User: The target is regulatory protein TenI from Clostridia: MNTFMYRKYICITNKHLVSGSGGAECTMNEYITQIEKCVALHPYAMILREKDMDRQDYRELARHIQVMCREASVKMFVHSDISVAEYAGCGNVHFSMEHFKQMCDEQADVIKRLDCVSVSCHSMEEAVNAVRAGADQVVLGTIFETQCKPGKIGAGLSFLKEVCRAAHTVNTTVKVFAIGGIKPDNIDKVLEAGADGGCMMSWFMQHN

The starting nanobody, numbered sequentially along its chain, is: EVQLVESGGGLVQAGGSLRLSCVASGITFSNRHMAWYRQPPGNERDWVATIYRGVTEYADSVKGRFTVSRDNAKNTLYLQMNSLEPEDTATYYCWDIKSLIWGQGTLVTVSS

Predicted structure:
Amino acid sequence: MNTFMYRKYICITNKHLVSGSGGAECTMNEYITQIEKCVALHPYAMILREKDMDRQDYRELARHIQVMCREASVKMFVHSDISVAEYAGCGNVHFSMEHFKQMCDEQADVIKRLDCVSVSCHSMEEAVNAVRAGADQVVLGTIFETQCKPGKIGAGLSFLKEVCRAAHTVNTTVKVFAIGGIKPDNIDKVLEAGADGGCMMSWFMQHN
Amino acid sequence: EVQLVESGGGLVQAGGSLRLSCVASGITFSNRHMAWYRQPPGNERDWVATIYRGVTEYADSVKGRFTVSRDNAKNTLYLQMNSLEPEDTATYYCWDIKSLIWGQGTLVTVSS
Repeated sequence: MNTFMYRKYICITNKHLVSGSGGAECTMNEYITQIEKCVALHPYAMILREKDMDRQDYRELARHIQVMCREASVKMFVHSDISVAEYAGCGNVHFSMEHFKQMCDEQADVIKRLDCVSVSCHSMEEAVNAVRAGADQVVLGTIFETQCKPGKIGAGLSFLKEVCRAAHTVNTTVKVFAIGGIKPDNIDKVLEAGADGGCMMSWFMQHN
Repeated sequence: EVQLVESGGGLVQAGGSLRLSCVASGITFSNRHMAWYRQPPGNERDWVATIYRGVTEYADSVKGRFTVSRDNAKNTLYLQMNSLEPEDTATYYCWDIKSLIWGQGTLVTVSS
């Protein structure tokens, strides 16, 4: 297996998408086994995004998954919770645009001390504003139509290309990742549009 | 069935050393993601150290004083604790992340 094949992807976790025995919801053991498989593919990064997980469980999981990711040279992002990131020894946090704006308004010093700030964006305005406010990377969606949001028409590759140009005009080093309907069979077009890569959730959570 | 049994706790004077052991059964131990936690009296359980493959990490409060290691042939996780301080007094637990199994704990008391 070519360990560099997956360096263009961000793995987004979702325990609900991991299959358990007999089609049941997966156990924590099965979930962690799946996380190990994903880390072994050496994606660019993993966003540990478990909105339905008990906070104490998420906190402990984050610390231990951070060790797995560091061992494999995979960047891990904690979703939203600064105190969990601190507990995990992880300087990388992924925010919604709304939460990022609030943090910038109320706790700018905390944002400045992070190693990597990642922000979910859904428009040109959000992406440019996030980059101006200090985001190190943006996750831009929804690019293609996806089963997770049936009926939502993706914004397409022309939109992605325009956002990449605008973001790099503001900060030449910022990274832009596409999300929504990203698959191995369309990633080359995402890269051609100027993005640094793409995010996948179901593909990683269900990968054998 | 996974079981974790801690041992090696006891009473020690400040500045002393102890080595804790955690014997695991029911798992393939090599490269396993294992951790030590401690629960000081009247407080919540705090993370102490983690070992995963060749990587070790430590809480800031124990760096340079504690060392986590393992012997795969004996299915045993160790915590070497040096330069002990009264604030290290706690029940120490080992933990296996994949099974979510905790041991029963071993009490360490550091007298001043």

Advisor: All structures and effects described here come from a prediction model and may not match real binding.

User: Describe the change in predicted affinity when the first trial makes the binder replacements A35M, Y52W, I97V and K98L.

Advisor: Predicted affinity falls sharply, and the model cannot place the binder reliably. Originally, A35 grazes target H64, Y52 meets target V67, M68 and E71, and I97 meets target I32 and H64. K98 bonds to target N29, T33 and E36. Leucine cannot make lysine's salt bridge, but no replacement can be blamed individually. The starting design remains the template, the best so far.

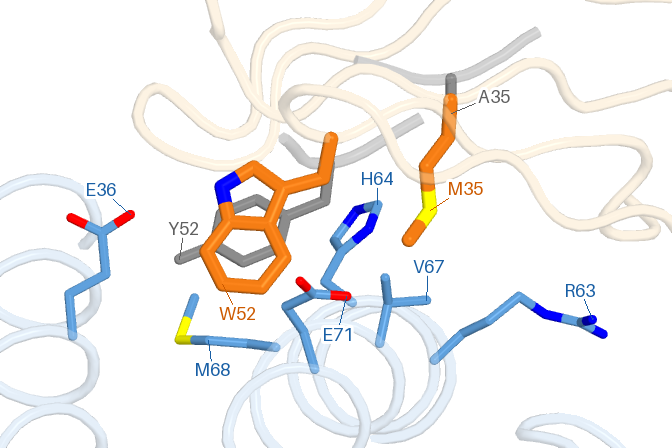
Y52W and A35M near target H64, V67, M68 and E71, with old side chains gray, new ones orange and target residues blue. The close-ups each come from a single predicted structure, whose polar contacts are dashed; the description keeps to bonds found in a majority of the models.

User: Does I97L, in CDR3, do anything to binding?

Advisor: Yes, it greatly strengthens predicted binding. Leucine touches target I32 and H64 just as isoleucine does, while binder H33 trades target M68 for V67. Branching farther from the backbone may fit better, though the contacts alone do not explain the gain. I97L enters the template.

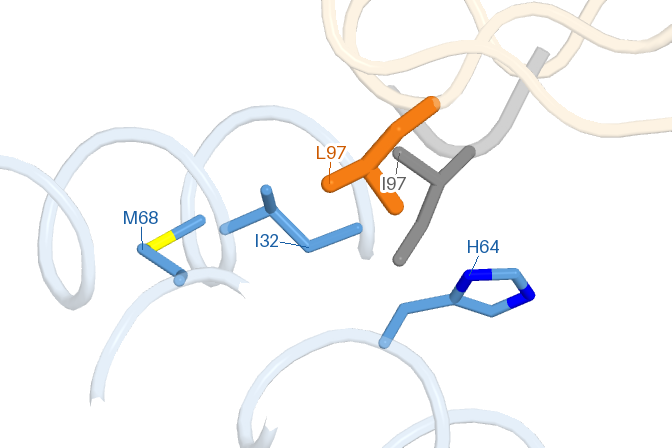
I97L beside target I32, H64 and M68.

User: Do A35P, V55I, L97F and L100S together weaken or strengthen binding?

Advisor: They weaken predicted binding severely, leaving no dependable pose. In the template, V55 lies against target V67 and E71, and L100 against target M28 and N29. Serine gives up hydrophobic surface and proline may distort the strand at 35, but their effects cannot be separated from the others.

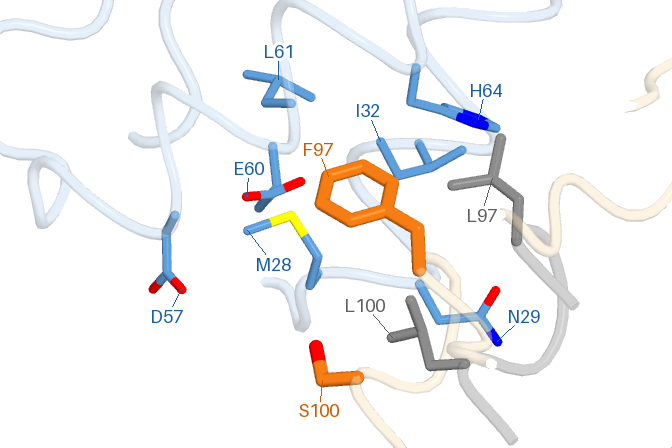
L97F and L100S near target M28, N29, I32 and H64.

User: Should L100N be avoided?

Advisor: Yes, predicted binding drops steeply. Leucine covers target M28 and N29, whereas asparagine finds no lasting partner. Binder K98 gains contact with target N29 and I32, but the CDR2 contacts with target R70 and E71 loosen. This end of CDR3 appears to need a hydrophobic anchor.

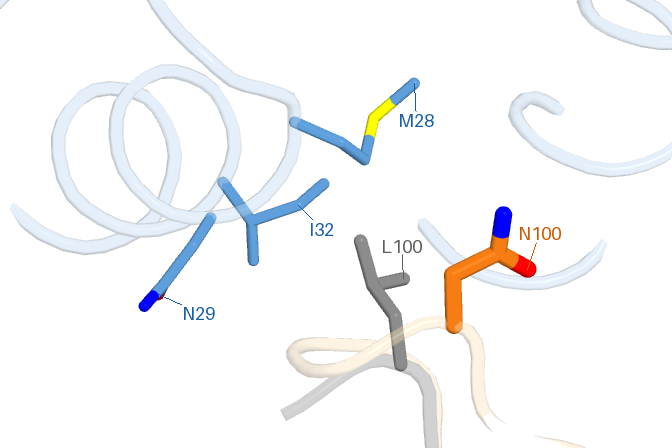
L100N beside target M28, N29 and I32.

User: What's the binding verdict on L97Y?

Advisor: Unfavorable: much weaker predicted binding, with no trustworthy placement. Leucine sits against target I32 and H64. Tyrosine may bring its hydroxyl into a largely nonpolar spot, but without a pose that is a guess.

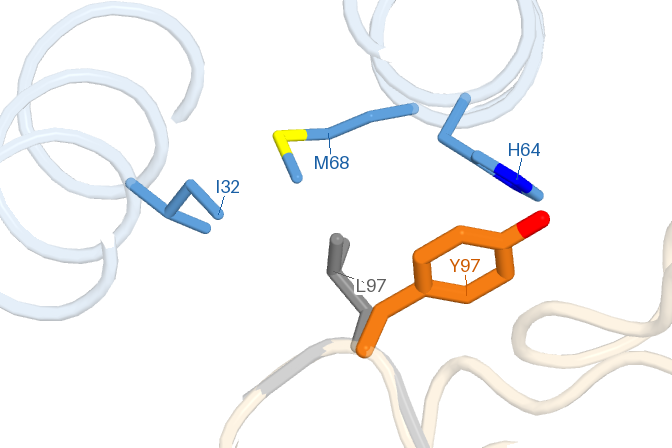
L97Y overlaid on the template's pose, near target I32, H64 and M68.

User: Does A35Y improve binding, or is it a liability?

Advisor: It's a major predicted liability, and the complex becomes uncertain. Alanine, at the end of CDR1, only brushes target H64. Several binder side chains already surround that histidine, so a ring probably lacks room.

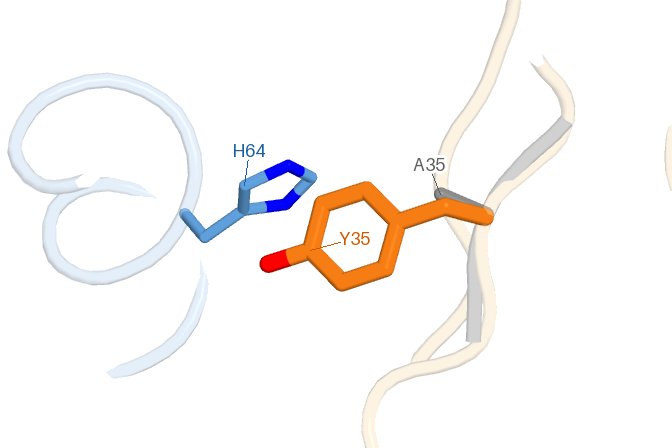
A35Y overlaid on the template's pose, beside target H64.

User: Describe the change in predicted affinity resulting from K98G.

Advisor: Predicted affinity falls. Lysine's hydrogen bond to target T33 and salt bridge to target E36 give way to a backbone hydrogen bond with target N29. The binder shifts, and its H33 and T50 lose target V67. The charged side chain probably helps hold it in position.

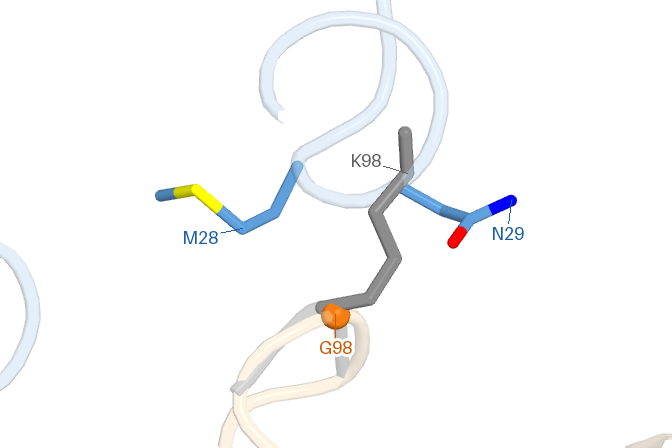
K98G near target M28 and N29, with the old binder overlaid on the new pose.

User: Do Y52V, R53K, E57Q and L97R together do anything to binding?

Advisor: Yes, they weaken it greatly in the prediction, and no convincing pose emerges. Valine removes the ring that meets target V67, M68 and E71, glutamine cannot keep E57's salt bridge to target R70, and arginine brings charge toward target I32. R53K preserves the charge facing target E71. The cause is not isolated.

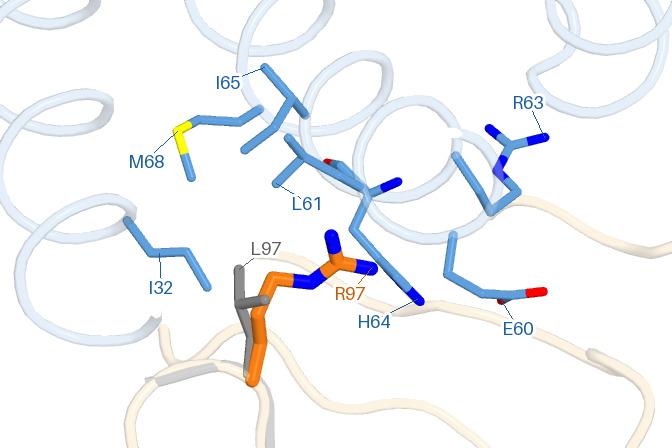
L97R overlaid on the template's pose, near target I32, L61, H64 and M68.

User: Does K98H weaken or strengthen binding?

Advisor: It weakens predicted binding. Histidine hydrogen-bonds to target N29 and E36 and touches target I32, but loses the salt bridge and the bond to target T33. As with glycine, the result suggests that a long, positive side chain suits E36 best.

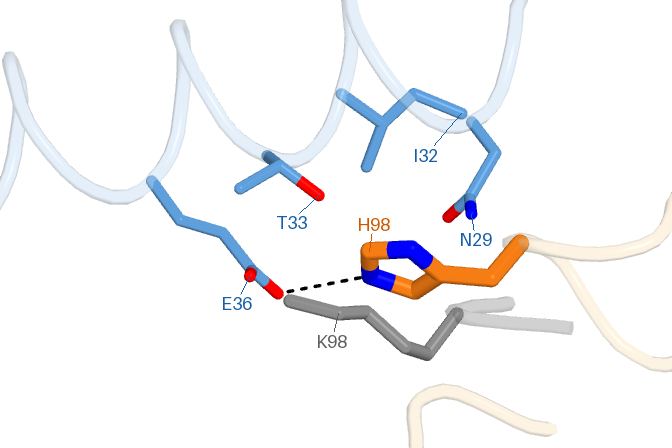
K98H beside target N29, I32, T33 and E36.

User: Should H33L, in CDR1, be avoided?

Advisor: No, it boosts predicted binding. Histidine hydrogen-bonds to target H64 and touches target V67, while leucine nestles against target H64 and M68. Binder T50 now hydrogen-bonds to H64, so the design may gain hydrophobic contact while keeping that histidine satisfied. H33L joins the template.

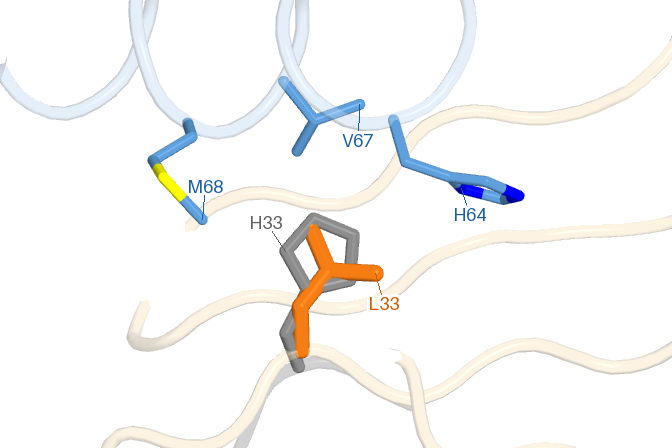
H33L beside target H64, V67 and M68.

User: What's the binding verdict on T50L?

Advisor: Unfavorable: far weaker predicted binding. This CDR2 threonine hydrogen-bonds to target H64 and touches target V67, and leucine keeps only V67. Binder Y37 also loses its packing against H64, and new contacts from Y52 and L97 do not compensate. The small hydroxyl side chain appears important.

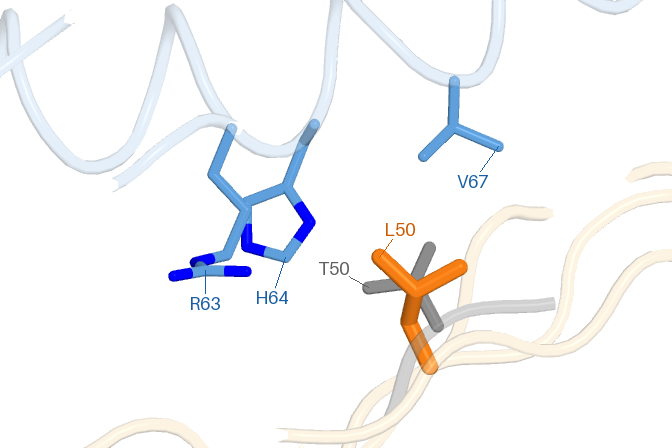
T50L beside target R63, H64 and V67.

User: Does R53K alone improve binding, or is it a liability?

Advisor: Neither; it's predicted to be neutral. Lysine reproduces arginine's packing and salt bridge with target E71, so either positive residue seems adequate. The template keeps R53.

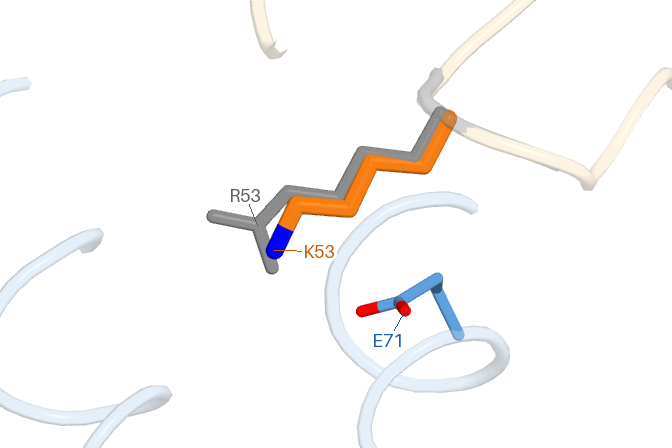
R53K beside target E71.

User: Describe the change in predicted affinity resulting from A35F, Y52F, R53K and L97Q.

Advisor: Predicted affinity falls steeply, and the binder's placement is unresolved. Y52F removes a hydroxyl near target M68 and E71, and L97Q puts a polar group by target I32. A35F resembles the damaging A35Y, making crowding near target H64 plausible but unproven.

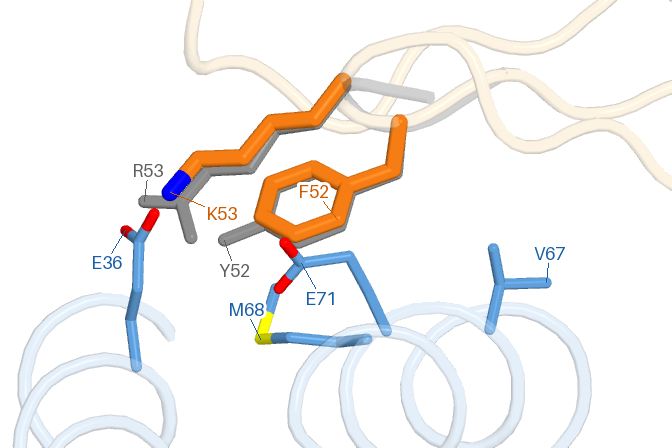
Y52F and R53K overlaid on the template's pose, near target E36, V67, M68 and E71.

User: Do T28I, R53K, T56V and E57A together do anything to binding?

Advisor: Yes, they strengthen predicted binding. Alanine gives up E57's salt bridge to target R70 and only skims target R63, V67 and R70. Binder V56 now brushes R70, and V55 gains packing against it. K53 still pairs with target E71, while binder position 28 has no stable contact before or after. Nonpolar contact around R70 may help, but the credit belongs to the set, and all four enter the template.

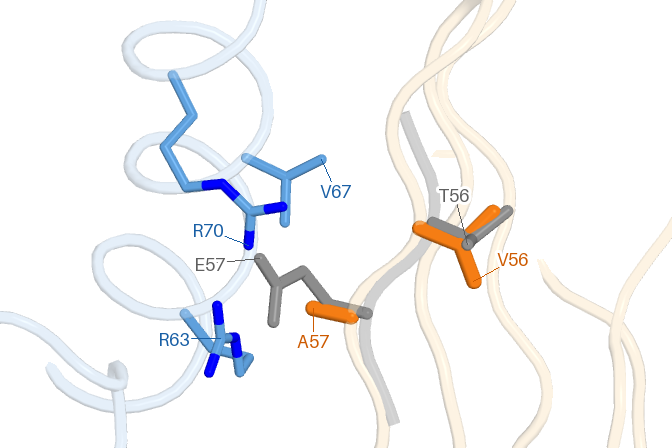
E57A and T56V beside target R63, V67 and R70.

User: Does L97F alone weaken or strengthen binding?

Advisor: Neither; predicted binding is steady. Leucine here touches target I32, and phenylalanine also reaches target L61, H64, I65 and M68. A nonpolar ring evidently fits, yet the added contact brings no gain. Tyrosine's loss may therefore reflect its hydroxyl or the different template. L97 stays.

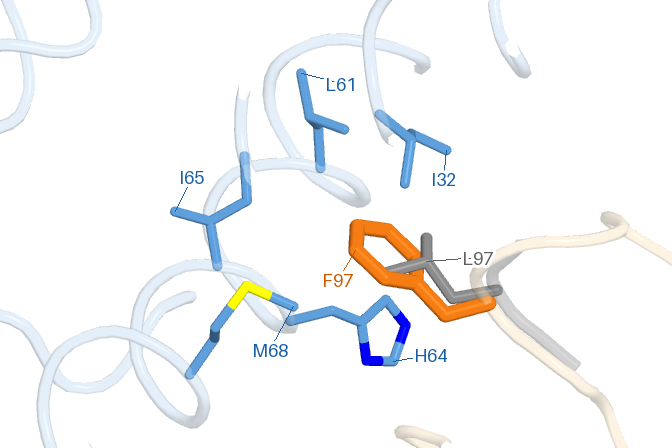
L97F among target I32, L61, H64, I65 and M68.

User: Should the combination of L33T, Y52L, V56M and K98N be avoided?

Advisor: Yes, predicted binding drops heavily. Binder T33 loses target M68, L52 loses target E71, and M56 loses the light touch on target R70. N98 bonds to target N29 and touches I32 but forfeits the salt bridge to E36. That echoes the other replacements at 98, though any of these losses could contribute.

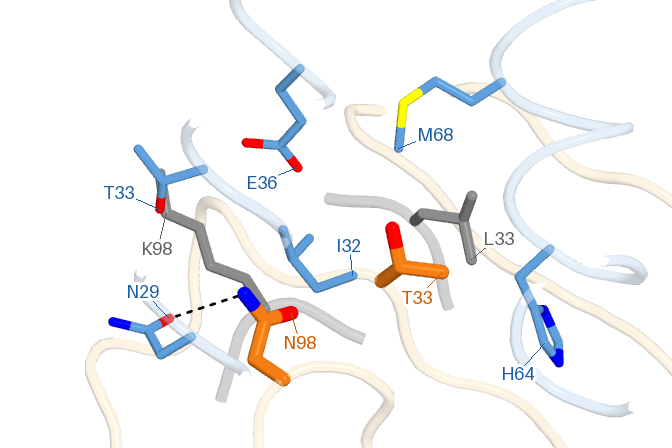
K98N and L33T near target N29, I32, E36, H64 and M68.

User: What's the binding verdict on L33N, V56T, A57D and L97F?

Advisor: Unfavorable: weaker predicted binding, despite new polar bonds. D57 forms salt bridges with target R63 and R70, and T56 bonds to R70 through the backbone. N33 bonds to the backbone of target H64 but loses leucine's packing against H64 and M68, while binder V55 loses R70. F97 repeats its broad contacts and is neutral alone, so suspicion falls on the polar replacements.

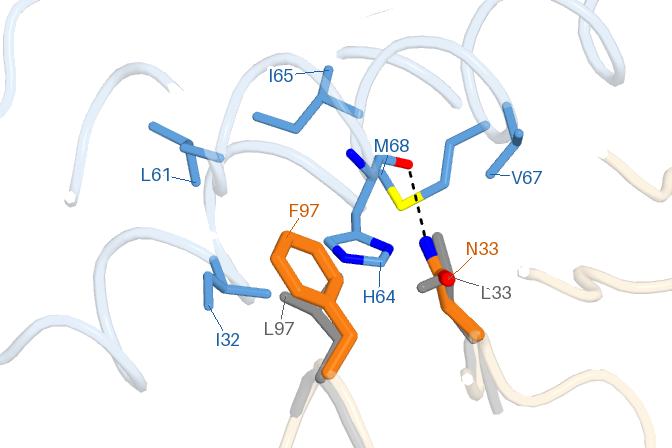
L97F and L33N among target I32, L61, H64, I65, V67 and M68.

User: Does L33F improve binding, or is it a liability?

Advisor: It's a large predicted liability. Phenylalanine retains target H64 and M68 and adds I32. Binder Y52 gains a bond to target E36, while V55 loses target R70. The bulky ring may push its neighbors out of their preferred arrangement, though the contacts do not settle this.

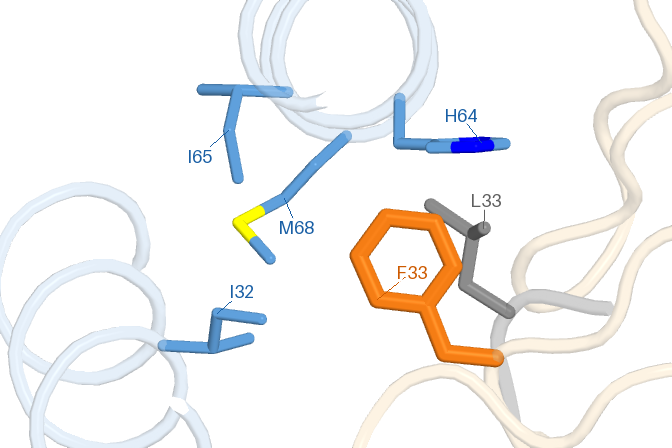
L33F beside target I32, H64, I65 and M68.

User: Which design is best overall?

Advisor: The one carrying T28I, H33L, R53K, T56V, E57A and I97L. It has a confidently modelled interface and is predicted to bind far better than the start: EVQLVESGGGLVQAGGSLRLSCVASGIIFSNRLMAWYRQPPGNERDWVATIYKGVVAYADSVKGRFTVSRDNAKNTLYLQMNSLEPEDTATYYCWDLKSLIWGQGTLVTVSS

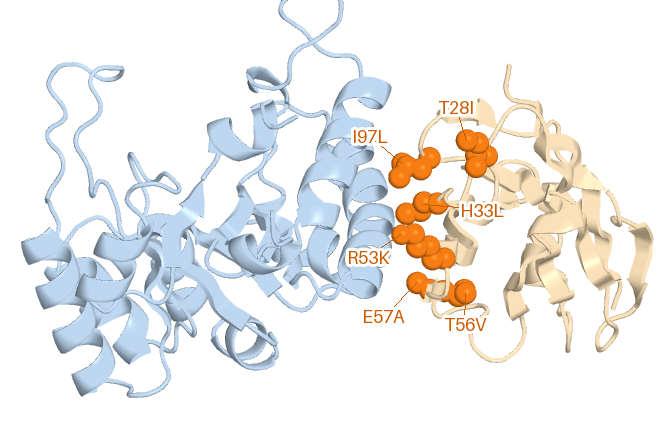
The final complex, with the target pale blue, the binder pale orange and side chains that differ from the start as orange spheres.

User: What does this target want from a binder?

Advisor: The predictions favor a close fit around target H64 on a helical surface. Binder T50 and framework Y37 hydrogen-bond to that histidine, with L33 and W95 against it. Leucine is favored at 33 by target M68, at 97 by target I32, where phenylalanine is also tolerated, and at 100 by target M28.

They favor positive charge on the flanks: lysine at 98 for target E36, and lysine or arginine at 53 for target E71. Binder Y52, V55 and W47 extend the interface, though none is tested alone. The best design has small nonpolar residues at 56 and 57, so a salt bridge to target R70 appears dispensable.

The predictions argue against bulky rings at 33 and 35, leucine at 50, tyrosine at 97, asparagine at 100 and losing the charge at 98. Extra contacts alone do not reliably improve predicted binding.